# Nanobody mutations against a bacterial HEPN domain protein

The target is a bacterial HEPN domain-containing protein. Its site combines a glutamate-rich loop with a neighbouring helical surface bearing methionine, leucine and lysine side chains.

Target sequence: MKSSDYDDAVSRAYYAVFHAAQALLLTEGERAETHKGIVMLFGLLFVKTGKFSKNIGKYLANLKDDRESGDYEVFSYIDKETAEAAISEAKQFLKEAKLYLEGLGVTF

Starting nanobody (VHH) sequence: QVQLQESGGGLVQAGGSLRLSCAASGNTFGRYAMGWYRQAPGKEREFVAAIFGRVRTVYADSVKGRFTISRDNAKNTVYLQMNSLKPEDTAVYYCASIADGYWGQGTQVTVSS

Folding the sequences together gives this model.
Amino acid sequence: MKSSDYDDAVSRAYYAVFHAAQALLLTEGERAETHKGIVMLFGLLFVKTGKFSKNIGKYLANLKDDRESGDYEVFSYIDKETAEAAISEAKQFLKEAKLYLEGLGVTF
Amino acid sequence: QVQLQESGGGLVQAGGSLRLSCAASGNTFGRYAMGWYRQAPGKEREFVAAIFGRVRTVYADSVKGRFTISRDNAKNTVYLQMNSLKPEDTAVYYCASIADGYWGQGTQVTVSS
């Protein structure tokens, strides 16, 4: 697989996760203005409160860091192991976000 | 773009009190989560307190019952009232616009034993 294919996959995973995270913040009446804000608010409202595990919070932070690495142009290549870990963590985050939102009666 | 200016830091004896202020400018202050973080020498910055909307607050366990966060939306200002201060509260205190991920420059608080 070409390096640009890994970049595309990580970018799609990133967008999906951060859209889901913003939806979660809205259930608490909050909205972030930046992705750094999303990570900070999620930690305070969902991890510190025990609604989500520390691991799920770490996946969100890791995914933000991975995107920033790809955004700096010097690292336009993302290796297979890094891309696969990012996608796996994104899938786990999205699964837990979906279950949480369904538990509140939020339809997709 | 939001700008944050902390004030009110200083030297205080253990058991004393201090009130920090954070003036915000440049955006819609009253809807954003605001907070305080602190960093002691050689340690990572840690969460202290946050205020969401008008009245919803969250505190680090180490400061519950001693510190109170509040805001005055008419003045675009967030406050941290710190009572019963301990030497371990010594740190640079940073105001944060949490929704934006922005930090102020920090104000030093030193608690002597």
């Amino acid at each position: 697989m070409k390096s640009s294919d890994y970049d595309d996959a990580v970018s799609r995973a990133y967008y999906a996760v951060f859209h889901a995270a913003q939806a979660l913040l809205l259930t608490e009446g909050e909205r972030a203005e930046t992705h750094k804000g999303i990570v900070m608010l999620f930690g305070l409202l969902f991890v510190k409160t025990g609604k989500f595990s520390k691991n799920i919070g770490k996946y969100l932070a890791n995914l933000k860091d991975d995107r920033e690495s790809g955004d700096y142009e010097v690292f336009s290549y993302i290796d297979k192991e890094t891309a696969e870990a990012a996608i796996s963590e994104a899938k786990q985050f999205l699964k837990e976000a979906k279950l949480y939102l369904e538990g509140l009666g939020v339809t997709f | 773009q939001v700008q944050l200016q902390e004030s009110g830091g200083g030297l205080v004896q253990a058991g004393g009190s201090l009130r920090l202020s954070c003036a915000a400018s440049g955006n819609t202050f009253g809807r954003y989560a605001m907070g305080w973080y602190r960093q002691a020498p050689g340690k990572e910055r840690e969460f202290v307190a946050a205020i969401f909307g008008r009245v919803r607050t969250v505190y680090a366990d180490s400061v519950k019952g001693r510190f109170t966060i509040s805001r005055d939306n008419a003045k675009n200002t967030v406050y941290l009232q710190m009572n019963s201060l301990k030497p371990e509260d010594t740190a640079v205190y940073y105001c944060a616009s949490i929704a934006d991920g922005y930090w102020g420059q920090g104000t030093q608080v030193t608690v002597s034993s």

All structures and binding effects here are computed, not measured. Numbering runs sequentially along each chain rather than by an antibody scheme, and residues belong to the nanobody unless marked as the target's. Each candidate is made from, and compared with, the baseline: the best design so far, which changes only when a candidate beats it.

1. What does Asp100 to Ala do to affinity for the target?

Prediction: It leaves affinity about the same, and Asp100 stays. In CDR3, Asp100 rests against target Glu33 and hydrogen-bonds through its backbone to target Thr34. Alanine gives up the packing but keeps the bond, suggesting that the aspartate side chain adds little overall.

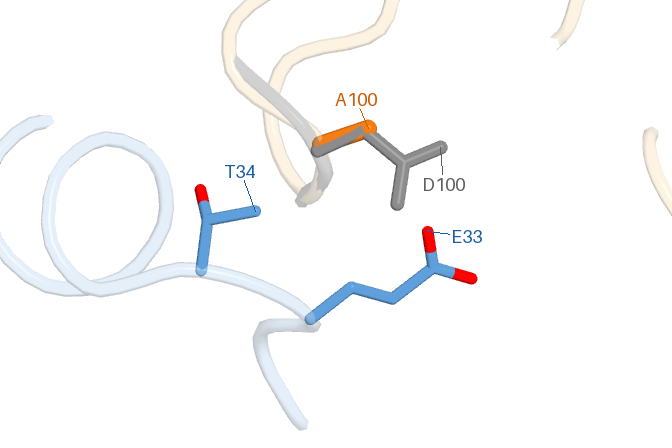
Asp100 to Ala beside target Glu33 and Thr34, with the old side chain gray, the new one orange and target residues blue. The close-ups each come from a single predicted structure, whose polar contacts are dashed; the text follows the consensus of the predictions, so the two can differ.

2. Good or bad for binding: Arg31 to Leu, Phe52 to Tyr and Val58 to Asn?

Prediction: Bad, and the candidate cannot be placed reliably on the target. In the baseline, CDR1's Arg31 grazes target Glu30. In CDR2, Phe52 lies against target Glu30, Leu41, Leu44 and Leu45, and Val58 meets target Lys48. Extra polar groups may suit this leucine patch poorly, but the three effects cannot be separated.

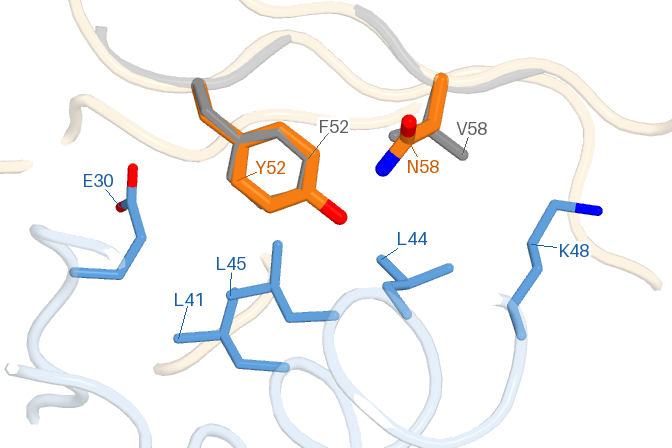
Phe52 to Tyr and Val58 to Asn, overlaid on the baseline pose, with target Glu30, Leu41, Leu44, Leu45 and Lys48.

3. True or false: Val58 to Leu would boost affinity?

Prediction: True, modelled affinity goes up, and Leu58 enters the baseline. This CDR2 position shifts its contact from target Lys48 to target Leu44. The longer side chain probably gains by reaching hydrophobic surface, even though Tyr32 loses a hydrogen bond to target Glu33.

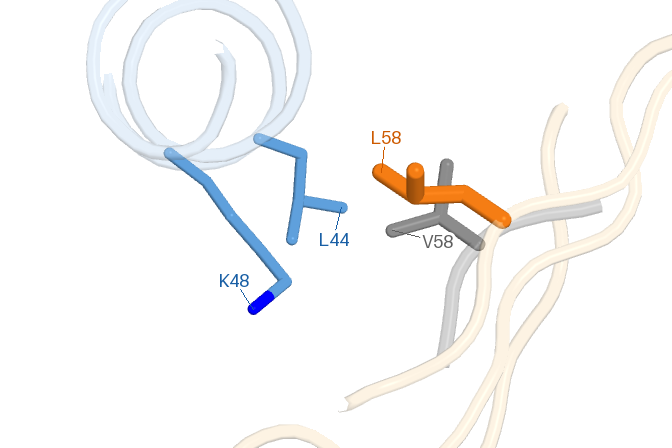
Val58 to Leu with target Leu44 and Lys48.

4. How do Tyr32 to Asp, Asp100 to Gly and Gly101 to Arg affect complex formation?

Prediction: It is strongly disfavoured, with no dependable binding geometry. In the baseline, Tyr32 of CDR1 and Asp100 both touch target Glu33, while the backbones of Asp100 and Gly101 bond to target Thr34 and Lys36, respectively. Repulsion is plausible, since the mutations put an acid near the glutamate and a base near the lysine.

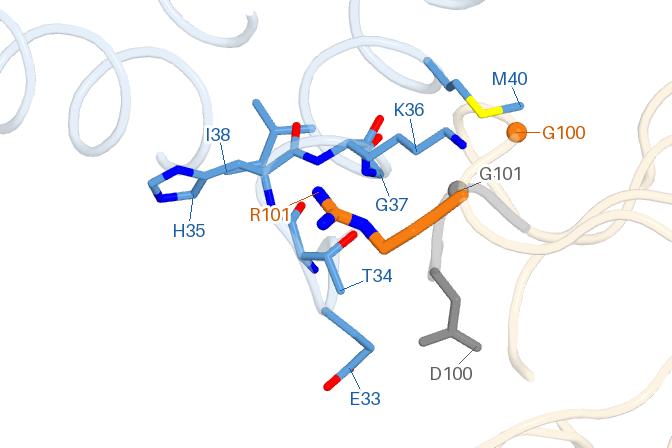
Gly101 to Arg and Asp100 to Gly, overlaid on the baseline pose, with target Glu33, Thr34, Lys36 and Met40.

5. Does Ile98 to Thr cost anything in binding?

Prediction: Yes, binding is expected to weaken. Both residues contact target Met40, Leu41 and Leu44 from CDR3, and Tyr32 even regains its hydrogen bond to target Glu33. The contacts alone do not explain the loss, but a smaller, polar side chain probably covers this greasy surface less well.

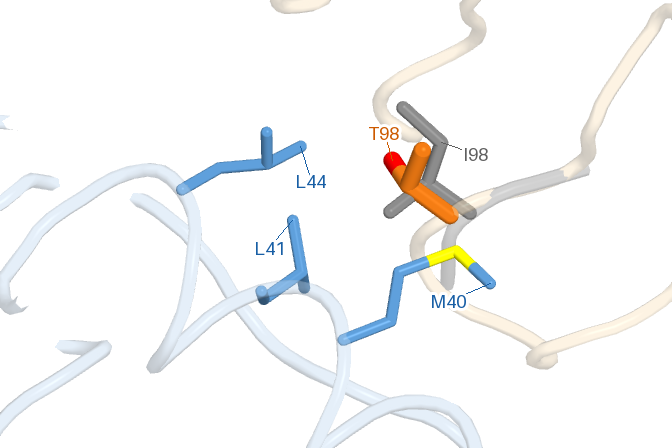
Ile98 to Thr with target Met40, Leu41 and Leu44.

6. What do Leu58 to Ser, Tyr59 to His and Ala99 to Asp do to affinity?

Prediction: They reduce it sharply, and no convincing complex emerges. In the baseline, Leu58 covers target Leu44, Tyr59 brushes target Lys48, and Ala99 in CDR3 bonds backbone to backbone with target Glu33. Serine may forfeit hydrophobic contact, while aspartate would bring negative charge to an acidic loop.

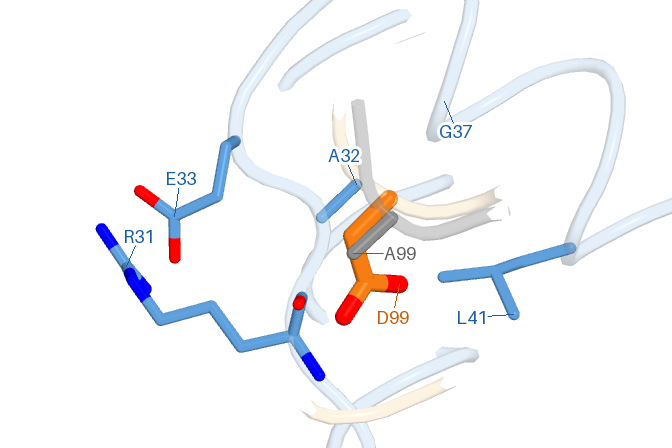
Ala99 to Asp, overlaid on the baseline pose, with target Ala32, Glu33 and Leu41.

7. Good or bad for binding: Ala33 to Trp, Ala50 to Val and Arg56 to Met?

Prediction: Very bad, leaving the nanobody's placement uncertain. Methionine cannot reproduce the salt bridge from CDR2's Arg56 to target Glu28, or its hydrogen bond to that residue's backbone. Ala33 in CDR1 lightly touches target Glu30 and Leu41, and Ala50 in CDR2 skims target Leu44, so enlarging them may also crowd the interface.

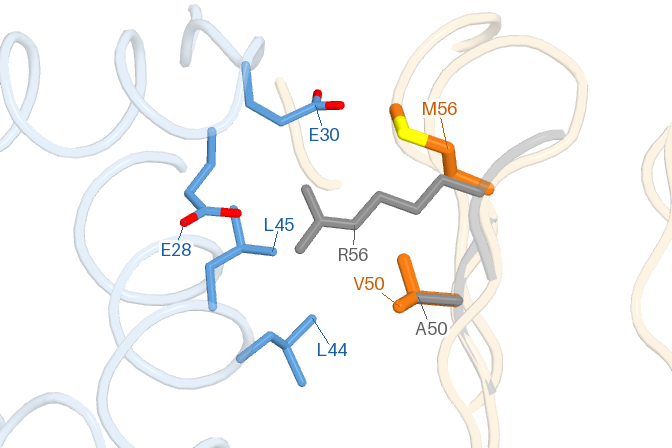
Arg56 to Met and Ala50 to Val, overlaid on the baseline pose, with target Glu28, Glu30, Leu44 and Leu45.

8. True or false: Arg56 to Lys, Asp100 to His and Gly101 to Tyr would boost affinity?

Prediction: False; affinity stays about level, and the baseline stands. Lys56 keeps the salt bridge to target Glu28, and His100 still meets target Glu33, but hydrogen bonds to target Glu28, Thr34 and Lys36 disappear. In possible compensation, Tyr101 lies against target Lys36 and Met40, and Tyr32 bonds to target Glu33 again.

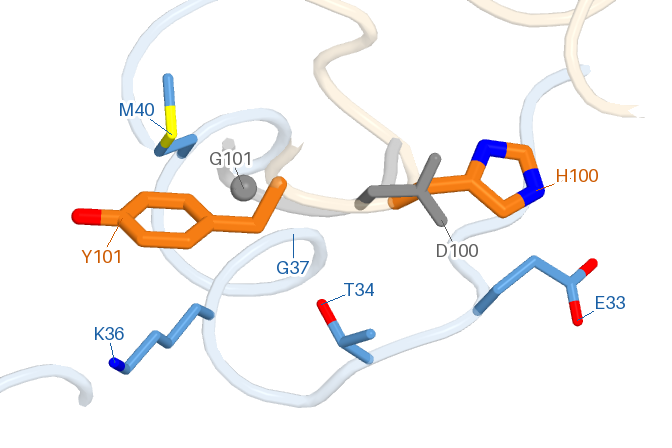
Gly101 to Tyr and Asp100 to His with target Glu33, Thr34, Lys36 and Met40.

9. What happens to complex formation with Tyr32 to Glu and Gly101 to Phe?

Prediction: It is heavily disfavoured, and no trustworthy arrangement is found. Glutamate replaces a ring resting on target Glu33, and phenylalanine may disturb the backbone bond to target Lys36. Since candidate 8 accommodates a ring at position 101, charge repulsion at position 32 is the likelier cause, though unproven.

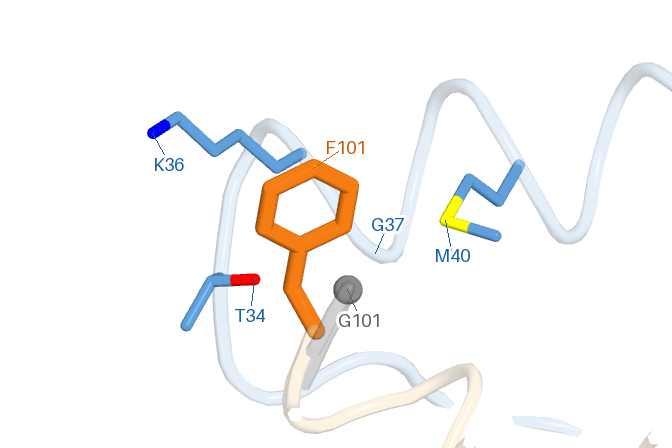
Gly101 to Phe with target Thr34, Lys36, Gly37 and Met40.

10. Do Phe52 to Arg, Ala99 to Lys and Gly101 to Trp cost anything in binding?

Prediction: Yes, a great deal, and the complex loses its defined geometry. Arginine puts a charge where Phe52 contacts target Glu30 and Leu45. The other mutations add bulk where small residues make backbone bonds to target Glu33 and Lys36. Any of the three could be responsible.

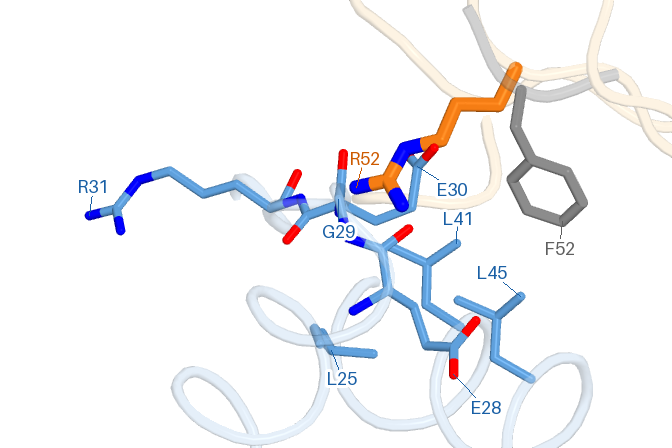
Phe52 to Arg, overlaid on the baseline pose, with target Glu28, Glu30, Leu41 and Leu45.

11. What does Ala99 to Leu do to affinity?

Prediction: It lowers affinity greatly, leaving no reliable bound position. The backbone hydrogen bond to target Glu33 holds Ala99 close to the target's loop, where leucine probably does not fit. Crowding here might also contribute in candidates 6 and 10.

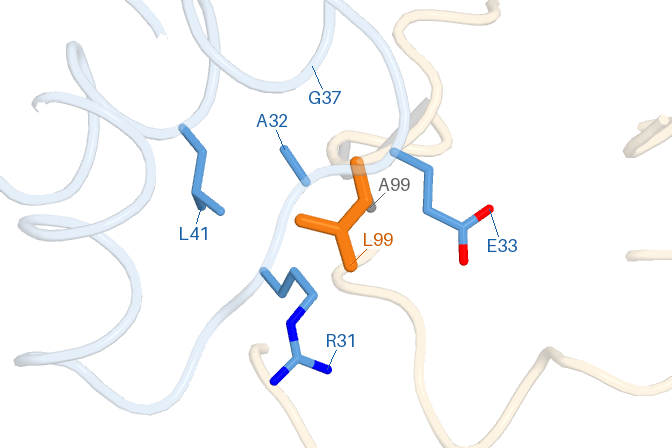
Ala99 to Leu with target Arg31, Ala32, Glu33, Gly37 and Leu41.

12. Good or bad for binding: Arg56 to Val, Tyr59 to Trp and Asp100 to Thr?

Prediction: Very bad, with no clear docking arrangement. Valine cannot form Arg56's salt bridge to target Glu28, tryptophan adds bulk near target Lys48, and threonine alters the side chain beside target Glu33. As in candidate 7, losing the salt bridge is a plausible cause that is not tested alone.

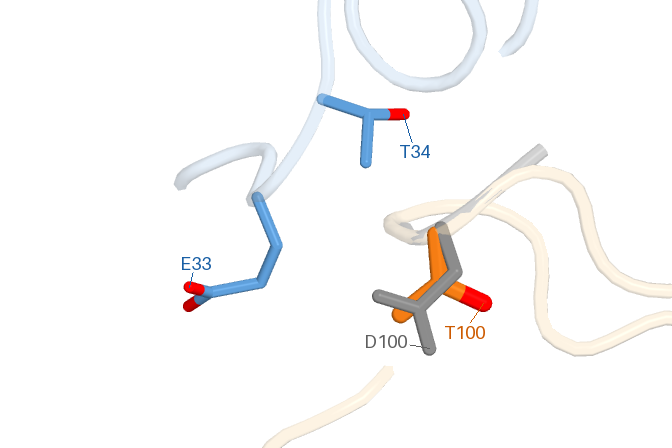
Asp100 to Thr with target Glu33 and Thr34.

13. True or false: Gly53 to Arg, Ile98 to Asp and Gly101 to Asp would boost affinity?

Prediction: False; affinity falls steeply, and the new contacts cannot be trusted. In the baseline, Gly53 of CDR2 just reaches target Glu30, and Gly101's backbone bonds to target Lys36. Asp98 is a likely culprit, placing a charge against target Met40, Leu41 and Leu44, where even threonine fares poorly.

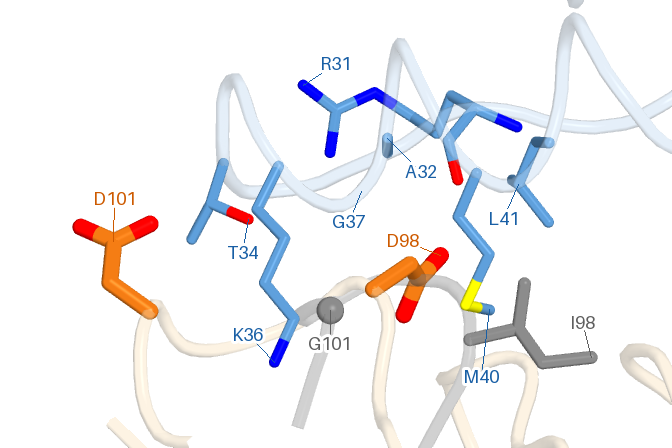
Ile98 to Asp and Gly101 to Asp with target Lys36, Gly37, Met40 and Leu41.

14. How do Gly53 to Arg, Ile98 to Leu and Ala99 to Thr affect complex formation?

Prediction: It is favoured, and all three join the baseline. Arg53 turns a glancing contact with target Glu30 into packing, a salt bridge and a backbone hydrogen bond. Leu98 still covers target Met40, Leu41 and Leu44. Thr99 keeps its backbone bond and adds packing against target Ala32 and Glu33, apparently fitting where the longer leucine does not. No single mutation can claim the gain.

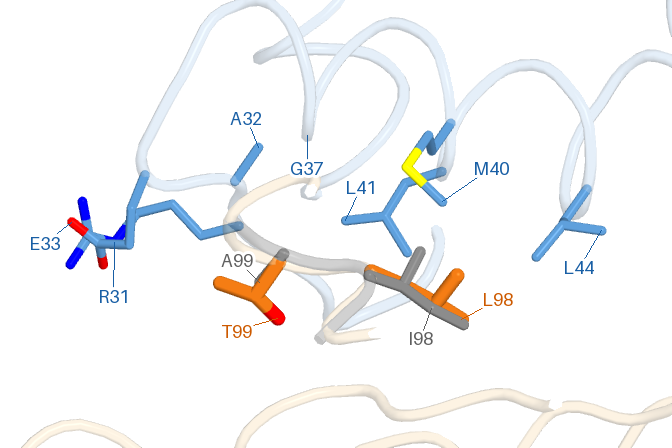
Ala99 to Thr and Ile98 to Leu with target Ala32, Glu33, Met40, Leu41 and Leu44.

15. Does Phe52 to Ile cost anything in binding?

Prediction: Yes, computed binding weakens. Isoleucine retains contact with target Glu30 but no longer reaches target Leu41 or Leu45. Arg53 also loses its packing and salt bridge with target Glu30, and Arg56 its hydrogen bond to the backbone of target Glu28. The ring seems both to cover the leucines and to position its CDR2 neighbours.

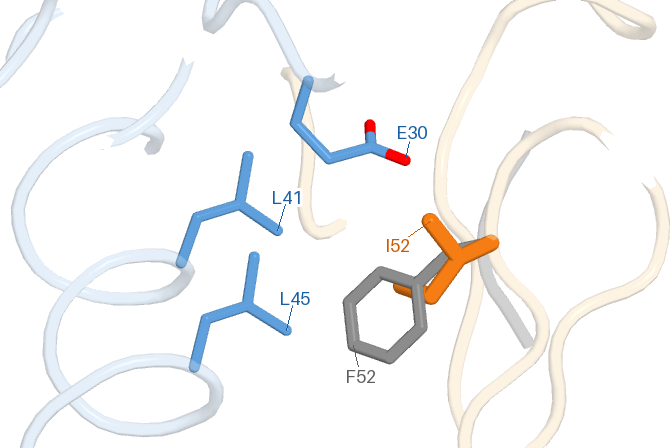
Phe52 to Ile with target Glu30, Leu41 and Leu45.

16. What do Arg54 to Asp and Asp100 to Asn do to affinity?

Prediction: They raise it, and both are carried forward. Asn100 keeps the backbone bond to target Thr34 and adds a hydrogen bond to target Glu33, which may prefer an amide to another acid. Position 54 in CDR2 stays peripheral, brushing target Glu28 instead of target Gly29 and Glu30. The pair gains even though Arg53 loses its salt bridge to target Glu30.

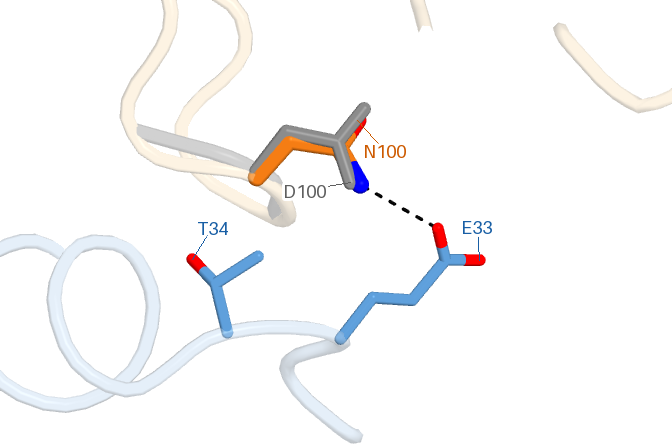
Asp100 to Asn with target Glu33 and Thr34.

17. Good or bad for binding: Asn100 to His and Tyr102 to His?

Prediction: Neither, so the baseline is kept. His100 trades the hydrogen bond to target Glu33 for packing and retains the backbone bond to target Thr34. Arg53 recovers its salt bridge to target Glu30, perhaps balancing the trade. Position 102 in CDR3 makes no lasting target contact with either side chain.

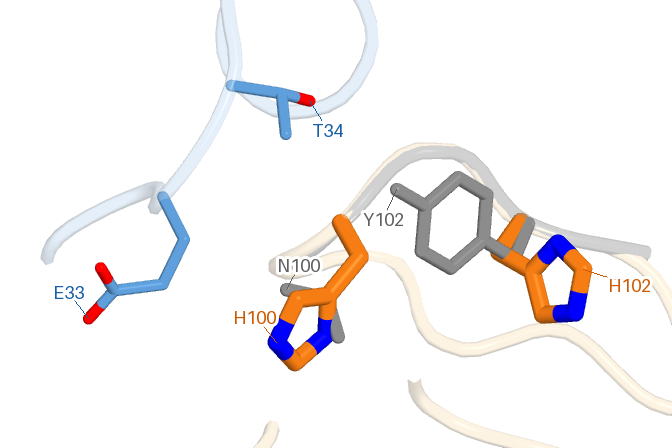
Asn100 to His and Tyr102 to His with target Glu33 and Thr34.

18. True or false: Leu98 to Phe and Gly101 to Val would boost affinity?

Prediction: False; modelled affinity goes down. Phe98 still meets target Met40, Leu41 and Leu44, and Val101 presses on target Lys36 and Met40, which glycine only skims. However, Tyr37 loses contact with target Met40, Phe52 leaves target Leu41, and Asn100 loses its backbone bond to target Thr34. The added bulk may push these neighbours away.

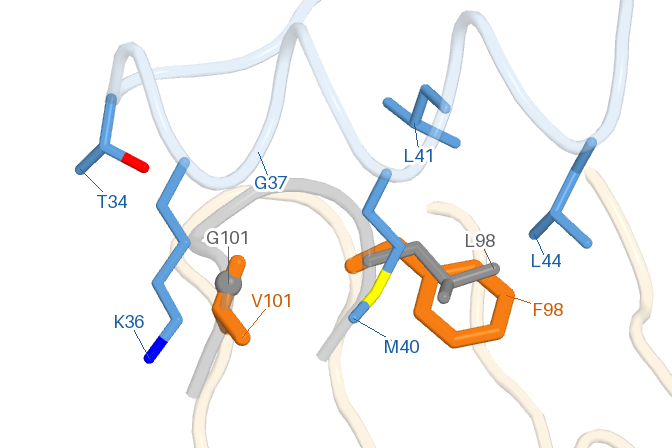
Leu98 to Phe and Gly101 to Val with target Thr34, Lys36, Met40, Leu41 and Leu44.

The best design overall is candidate 16, predicted to bind far better than the start. It carries Gly53 to Arg, Arg54 to Asp, Val58 to Leu, Ile98 to Leu, Ala99 to Thr and Asp100 to Asn, and its interface is modelled with confidence.

Final sequence: QVQLQESGGGLVQAGGSLRLSCAASGNTFGRYAMGWYRQAPGKEREFVAAIFRDVRTLYADSVKGRFTISRDNAKNTVYLQMNSLKPEDTAVYYCASLTNGYWGQGTQVTVSS

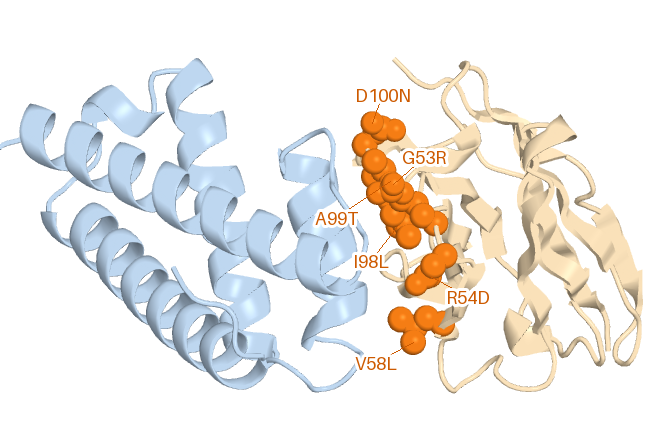
The whole final complex, with the target pale blue, the nanobody pale orange and the mutated side chains as orange spheres.

For this target, the predictions favour hydrophobic cover over its helical Met40, Leu41, Leu44 and Leu45. The nanobody supplies this through the ring of Phe52, the aliphatic Leu58 and Leu98, and framework Tyr37, Phe47 and Trp103. Along the acidic stretch they favour a positive residue at position 56 for target Glu28 and a compact one at 99 for the backbone bond to target Glu33. Arg53 beside target Glu30 and Asn100 beside target Glu33 and Thr34 also fit, although each arrives with other mutations and position 100 accepts several side chains.

The predictions argue against a polar residue at nanobody position 98, a leucine-sized one at 99, and giving up the ring at 52. Less certainly, because the evidence comes from combined mutations, they discourage an acid at 32, an uncharged residue at 56, and enlarging 98 and 101 together.